The target is an OmpR/PhoB-type domain-containing protein from Dysgonomonadaceae, and the binder is a nanobody.

Target sequence: MLFAYLLTKKYGIRRNTIVRHRNGTWNIGYTFFNPVSGKLRCEEKTVSLPAQQLKIFQWLLEDENHRIEKIVLQETFWAGSFTGYNSMTGSINRLRNYLNEVGCDFTVSTEKGSDWYELVVKEK

Starting nanobody: QVQLQESGGGLVQAGGSLRLSCAVSGITSNRYAVYWYRQAPGKQRELVAIILSMGTTYYADSAKGRFTISRDNTKNTVYLQMDNLKPEDTAVYYCNAKYRGRRYWGQGTQVTVSS

Co-folded model of the target and the binder:
């Protein structure tokens, strides 16, 4: 209650907002993210993103729609790989797990038949 | 209307360098991402490098350590600096802008690397 109230009152941070600060850090809902250190923090929990998940998360945040096309993601990290699709889904699952571990209200979503991953707020 | 124009291609000896330019017109903001692709004869088009609207860069494995993507928002231009060029880098290089969920392509510029 007070924690969320102060974030909203002083900074415009809500459970469902993505805010980029002037110093290049982010709030993804109530989760603080520093792309330089690769650290996520929410209340007393801290998680460090490995290099690949860090780069994917930064991409999701910086895209105007918070989306990455699956084919582009494969081309970027797994070009020419026989197992590239499975490696991509595994990497996305690891990112989801890190977001869950820190207690982030956002997750990485996709729908059956869609061409993209999207950063979305979780339903309560 | 959004238009992209590549330039800076040409013939260069192996080990040499080129700087490609992608001039973007018809977009009045800096809120677009630019992708460099290349396509050699008989091969599929492949991603080379990406620069997002906020300046974060991504590189395909074939480009890492040799190519550098950058942007100059005052000129609405994105650059691909290509160093230590190899004959296998010979291709037509295309820039592509992603703006408001749509993609726009340039016509390409030829890069030829002789042995």
């Amino acid at each position: 209650m007070l924690f969320a109230y102060l974030l909203t009152k002083k900074y415009g941070i809500r459970r469902n907002t993505i805010v980029r600060h002037r110093n290049g850090t982010w709030n993804i809902g109530y989760t603080f993210f520093n792309p330089v250190s690769g650290k996520l923090r929410c209340e007393e929990k801290t998680v460090s993103l490995p290099a690949q998940q860090l780069k994917i998360f930064q991409w999701l945040l910086e895209d105007e729609n918070h989306r990455i096309e699956k084919i582009v993601l494969q081309e970027t990290f797994w070009a020419g790989s026989f197992t590239g699709y499975n490696s991509m889904t595994g990497s996305i699952n690891r990112l989801r797990n890190y977001l869950n571990e820190v207690g982030c209200d956002f997750t990485v979503s996709t729908e059956k038949g869609s061409d993209w991953y999207e950063l979305v707020v979780k339903e309560k | 209307q959004v238009q992209l124009q590549e330039s800076g291609g040409g013939l260069v000896q192996a080990g040499g360098s080129l700087r490609l330019s992608c001039a973007v017109s018809g977009i009045t903001s800096n809120r677009y991402a630019v992708y460099w692709y290349r396509q050699a004869p008989g091969k599929q088009r492949e991603l080379v490098a990406i620069i997002l609207s906020m300046g974060t860069t991504y590189y395909a494995d074939s480009a890492k350590g040799r190519f550098t993507i950058s942007r100059d928002n005052t000129k609405n231009t994105v650059y691909l600096q290509m160093d230590n060029l190899k004959p296998e880098d010979t291709a037509v290089y295309y820039c592509n802008a992603k703006y408001r969920g749509r993609r726009y392509w340039g016509q390409g510029t030829q890069v030829t690397v002789s042995s």

The target's site centres on a helical surface where Trp59, Val72, Thr76 and Phe77 lie among Lys55, Gln58, Glu62 and Glu75. A loop adds Asp63, Glu64 and Asn65, while strands supply Arg20, Trp26, Glu69 and Trp116.

Numbering is sequential along each chain and follows no antibody scheme. Each step edits the baseline, the best nanobody so far. All structures and effects on binding described here are computed, not measured.

## Step 1: CDR2 and CDR3

G55F/T56Q/G101N is predicted to diminish binding. In CDR2, Gln56 hydrogen-bonds to target Gln58 instead of Glu62, and Phe55, despite its bulk, only grazes that glutamate. CDR3's Asn101 gains a hydrogen bond to target Asn65, apparently too little compensation. The edits are dropped.

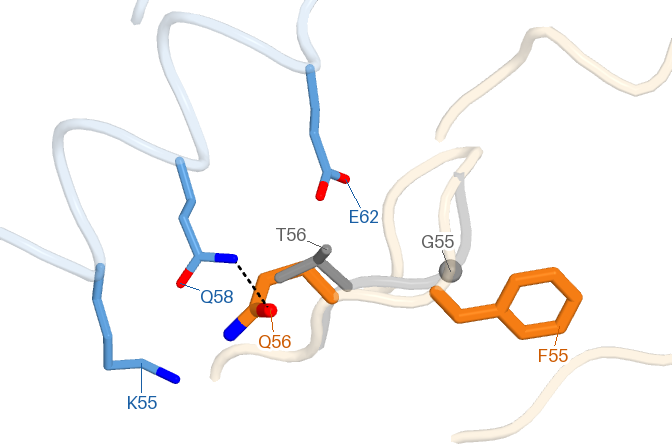
T56Q and G55F beside target Lys55, Gln58 and Glu62, with old side chains gray, new ones orange and target residues blue. Each close-up shows one of several predicted models, with close polar atoms joined by dashes; the description keeps to bonds found in a majority of the models.

## Step 2: Positions 52 and 99

With L52I/Y99F, predicted affinity falls sharply, so the baseline stands. Binder Ile52 still meets target Trp59 and Glu62, and position 99 stays peripheral. Binder Lys98 reaches target Trp116, but Thr57 in CDR2 loses its backbone hydrogen bond to target Lys55. Isoleucine's branching near the backbone may shift the loop.

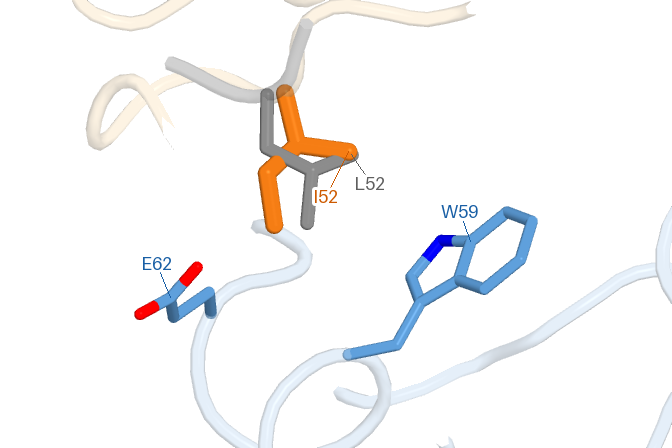
L52I beside target Trp59 and Glu62.

## Step 3: Two tyrosines and a serine

Predicted affinity rises with M54Y/G101S/R103Y, which becomes the baseline. Binder Tyr54 keeps methionine's contacts with target Arg20, Trp26 and Glu62 and adds a backbone hydrogen bond to Glu62, whose own backbone now bonds to binder Ser53. In CDR3, Ser101 hydrogen-bonds to target Asn65, and Tyr103 replaces a salt bridge to target Glu69 with packing and a hydrogen bond. Any of these could contribute.

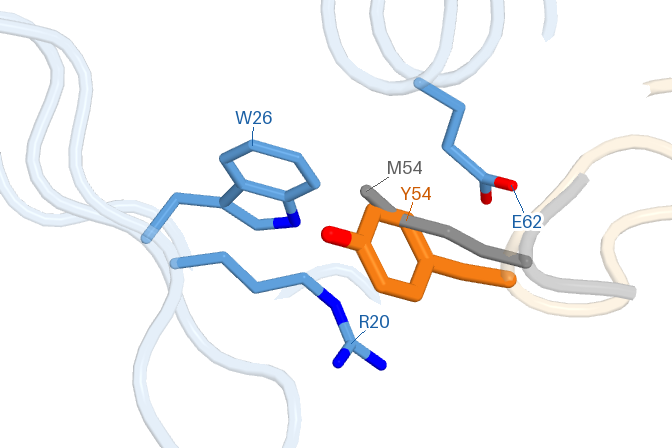
M54Y among target Arg20, Trp26 and Glu62.

## Step 4: An edit in each CDR

Y35F/T56V/K98R is predicted to diminish binding greatly and is discarded. Binder Phe35 gains contact with target Trp59, and binder Arg98 adds a salt bridge to target Glu69. However, CDR2's Val56 lacks the hydroxyl that bonded to target Glu62, a plausible cost. Binder Tyr58 also loses its bond to target Trp59's backbone, and framework Leu47 leaves target Thr76.

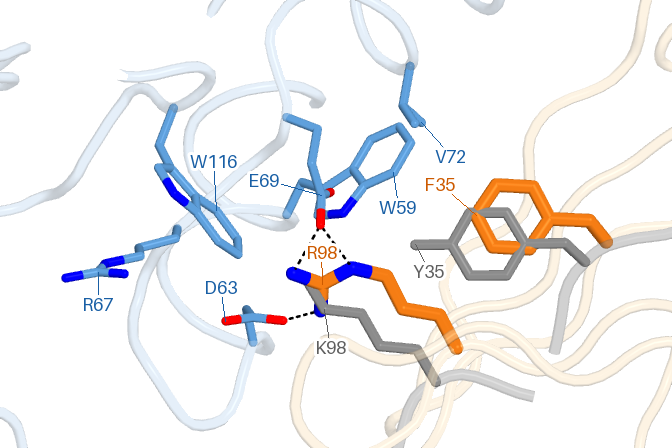
K98R and Y35F with target Trp59, Asp63, Glu69 and Val72.

## Step 5: Along CDR2

Under L52Y/Y54N/Y58M, predicted affinity falls steeply, and the baseline holds. The variant cannot be placed reliably, so its contacts are unknown. The edits remove the rings lying against target Trp26 and Phe77 and may crowd target Trp59.

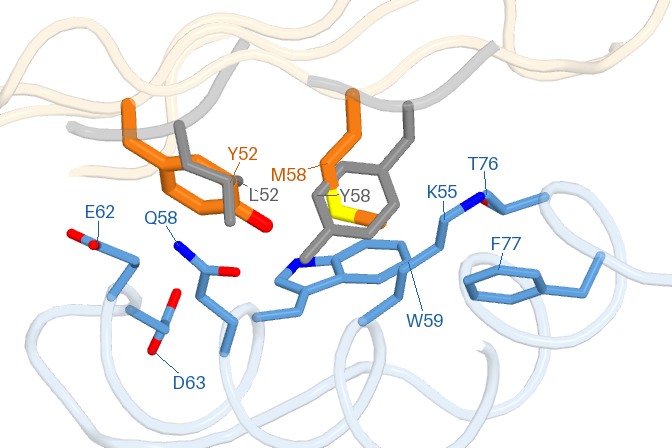
Y58M and L52Y with target Lys55, Trp59, Glu62 and Phe77.

## Step 6: Charges replace tyrosines

Y58D/Y103R is predicted to diminish binding severely and is set aside. Binder Asp58 and Arg103 form salt bridges with target Lys55 and Glu69 respectively, and other polar contacts appear. Yet position 58 gives up target Trp59, Thr76 and Phe77, and binder Thr57 loses its backbone bond. Charge pairing seems a poor substitute for covering this largely hydrophobic patch.

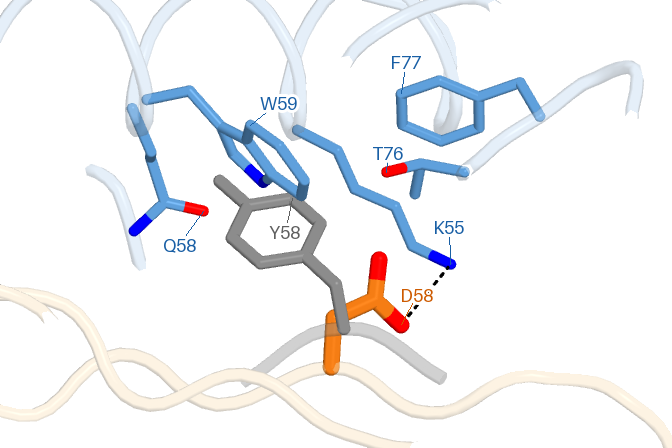
Y58D beside target Lys55, Trp59, Thr76 and Phe77.

## Step 7: Positions 50 and 103

Predicted affinity falls far with I50E/Y103N, so neither edit is kept. No dependable binding geometry emerges. In the baseline, Ile50 rests on target Trp59, where burying a charge would probably be costly, though removing binder Tyr103's ring from target Glu69 may also matter.

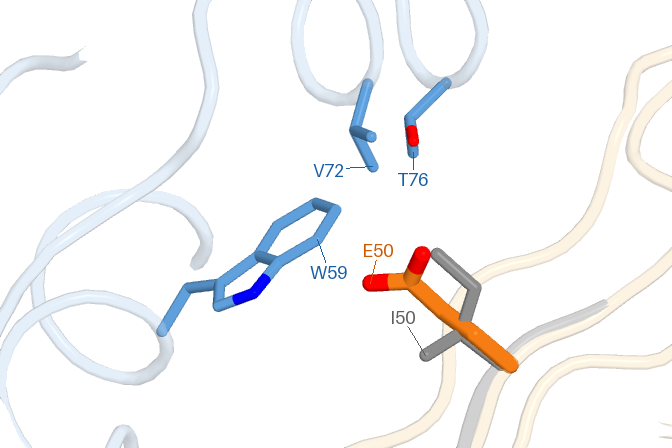
I50E, overlaid on the baseline pose, near target Trp59, Val72 and Thr76.

## Step 8: Smaller side chains

Y35S/L52V is predicted to diminish binding substantially, leaving the baseline unchanged. The nanobody's placement is uncertain. Shrinking these side chains could remove packing against target Val72 and Trp59, but there are no reliable new contacts to confirm it.

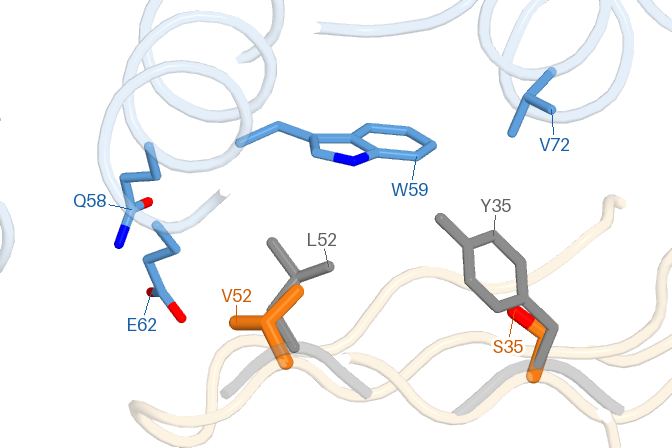
L52V and Y35S, overlaid on the baseline pose, near target Trp59, Glu62 and Val72.

## Step 9: Positions 56 and 99

T56S/Y99W is predicted to boost binding and is carried forward. Binder Ser56 keeps the hydrogen bond to target Glu62 and now also bonds to target Gln58, which threonine merely leaned against. Binder Trp99 only brushes target Glu64, as tyrosine did, so serine is the likelier contributor, although its effect is not isolated.

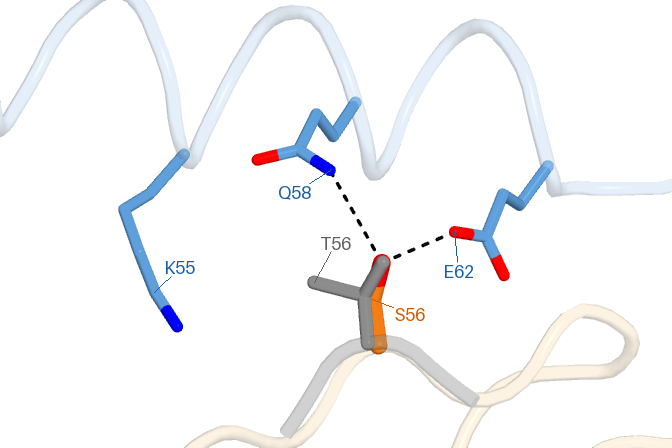
T56S beside target Lys55, Gln58 and Glu62.

## Step 10: CDR1 and position 53

With S29T/R31D/S53R, predicted affinity rises, giving a new baseline. Binder Arg53 retains the bond to target Glu62's backbone and lies against target Glu64, where positive charge may suit the acidic loop. CDR1's Thr29 and Asp31 make no lasting target contact. Binder Tyr103 lets go of target Glu69, suggesting that this interaction is dispensable.

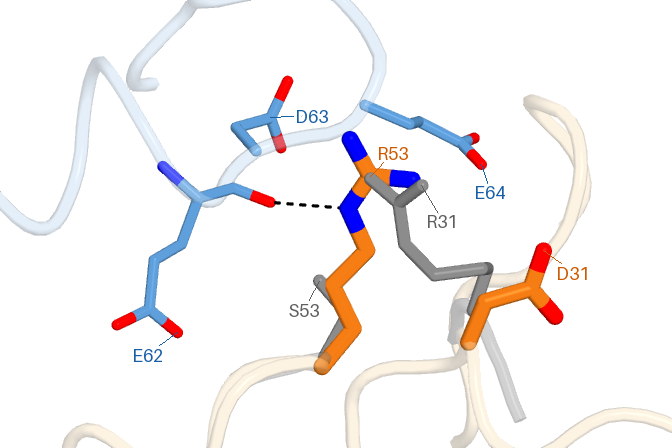
S53R and R31D with target Glu62, Asp63 and Glu64.

## Step 11: Removing hydroxyls

Predicted affinity falls sharply with Y54F/S56L, which is dropped. Binder Phe54 reproduces tyrosine's contacts, whereas Leu56 touches target Gln58 and Glu62 without hydrogen-bonding to them. The backbone bonds from binder Gly55 to target Glu62 and from binder Thr57 to target Lys55 also vanish. This pattern casts more suspicion on leucine.

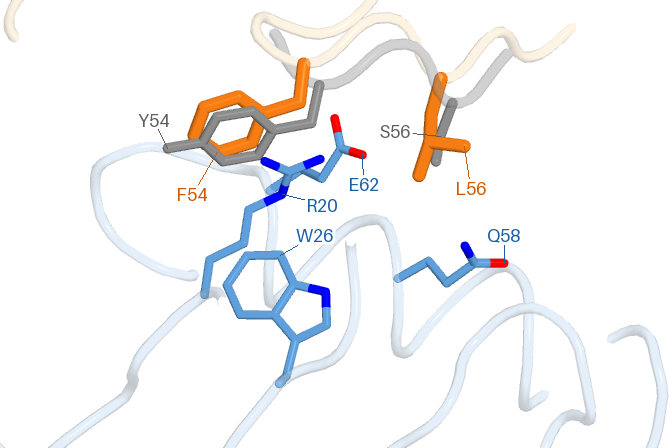
Y54F and S56L with target Arg20, Trp26, Gln58 and Glu62.

## Step 12: Three aromatic positions

Y54R/Y58F/W99Y is predicted to diminish binding greatly, so the baseline stays. Binder Arg54 loses target Trp26 and brings a like charge near target Arg20. Binder Phe58 keeps its packing but lacks the hydroxyl for bonding to the backbone of target Lys55 and Trp59. Binder Gly55 and Thr57 lose their backbone bonds too, although Tyr103 regains target Glu69. Position 99 remains marginal.

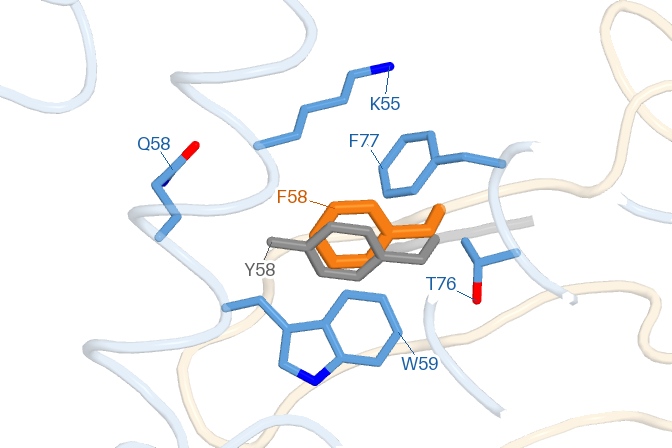
Y58F beside target Lys55, Trp59, Thr76 and Phe77.

## Step 13: Positions 52, 55 and 101

After L52F/G55P/S101G, predicted affinity falls steeply, and the edits are discarded. With no trustworthy model of the complex, explanations are tentative. Proline lacks the backbone NH that binder Gly55 probably offers target Glu62, phenylalanine may crowd target Trp59, and glycine removes the hydroxyl facing target Asn65.

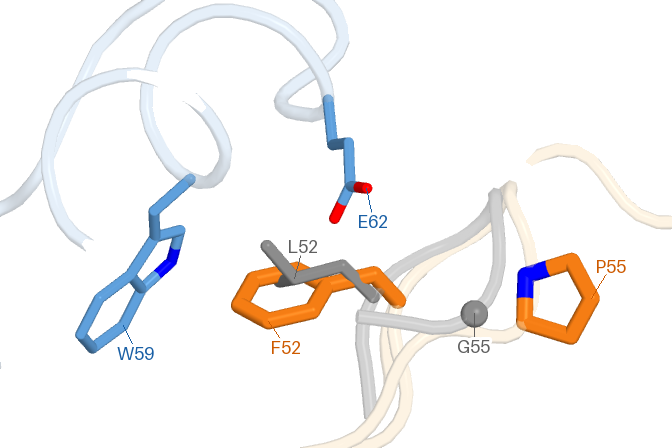
L52F and G55P with target Trp59 and Glu62.

## Step 14: Positions 58 and 98

Y58W/K98N is predicted to diminish binding heavily and is not retained. Binder Trp58 reaches target Thr76 and Phe77 but loses both packing and hydrogen bonds at target Lys55 and Trp59. Binder Asn98 forfeits the salt bridge to target Asp63. A new bridge from binder Arg53 to target Glu64 apparently cannot offset these losses.

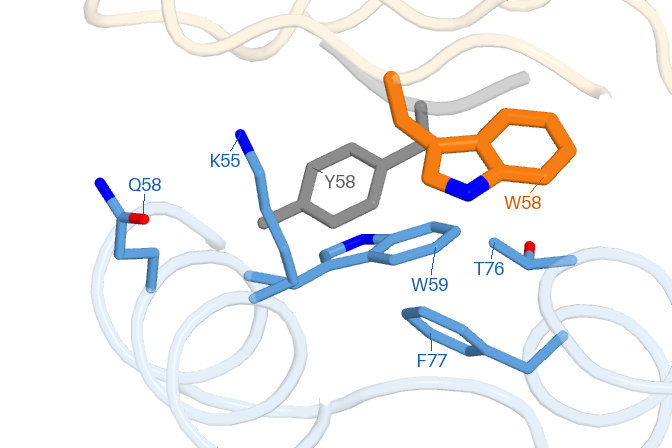
Y58W beside target Lys55, Trp59, Thr76 and Phe77.

## Step 15: Two leucines

With I50L/S56L, predicted affinity falls far below the baseline, which holds. Binder Leu50 still meets target Trp59, though framework Leu47 loses target Glu75. As in step 11, the hydrogen bonds from binder positions 55 to 57 disappear, strengthening the inference that leucine at 56 disrupts this stretch.

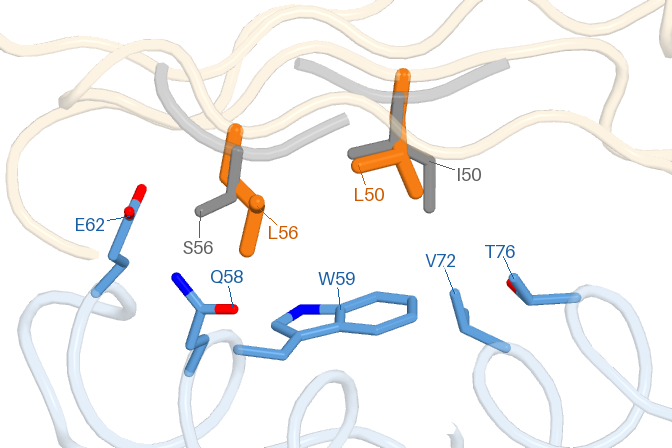
S56L and I50L with target Gln58, Trp59 and Glu62.

## Step 16: Positions 53, 57 and 58

R53N/T57D/Y58M is predicted to diminish binding and is dropped. Binder Met58 loses tyrosine's hydrogen bonds and its reach to target Thr76 and Phe77, while binder Asn53 no longer bonds to target Glu62's backbone. A salt bridge from binder Asp57 to target Lys55 and new CDR3 hydrogen bonds may soften the loss.

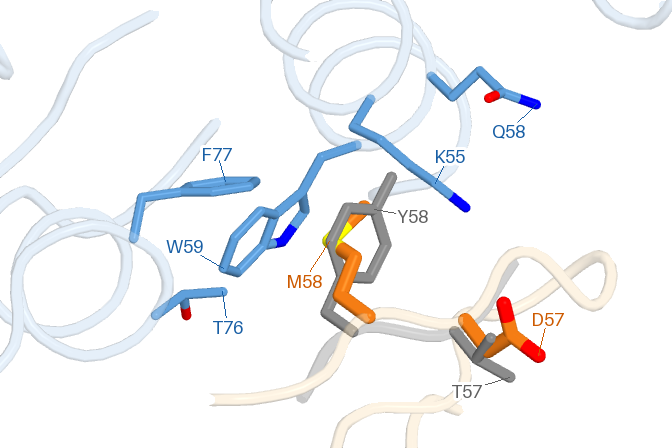
Y58M and T57D with target Lys55, Trp59, Thr76 and Phe77.

## The resulting design

The best design is the baseline from step 10, carrying S29T/R31D/S53R/M54Y/T56S/Y99W/G101S/R103Y. Its predicted affinity is far above that of the start, and its interface is modelled with confidence.

Final nanobody: QVQLQESGGGLVQAGGSLRLSCAVSGITTNDYAVYWYRQAPGKQRELVAIILRYGSTYYADSAKGRFTISRDNTKNTVYLQMDNLKPEDTAVYYCNAKWRSRYYWGQGTQVTVSS

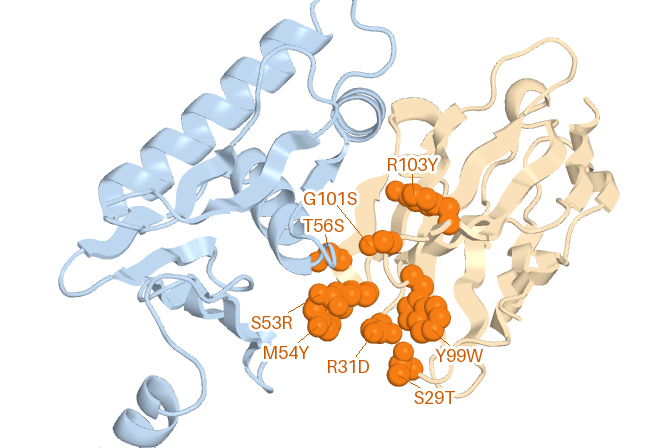
The final complex, with the target pale blue, the binder pale orange and side chains that differ from the start as orange spheres.

## What this target wants

The predictions favor an interface carried by CDR2, although preferences at single positions are inferred from combined edits. Binder Tyr58 appears central: its ring covers target Trp59, Thr76 and Phe77 while its hydroxyl bonds to the helix backbone, a combination no tested replacement matches. Aliphatic Ile50 and Leu52 complete the binder's cover of Trp59, with framework Leu47 against target Glu75 and Thr76.

Around target Glu62, the favored binder has arginine at 53, an aromatic ring at 54, glycine at 55 and a small hydroxyl side chain at 56. In CDR3, Lys98 pairs with target Asp63, the backbones of Arg100 and Ser101 bond to target Glu64, and Ser101 also engages target Asn65.

The predictions argue against hydrophobic side chains at 56, negative charge at 50, positive charge at 54, and replacing binder Tyr35, Leu52, Tyr58 or Lys98. Extra salt bridges do not appear to make up for losing CDR2's close fit and hydrogen bonds.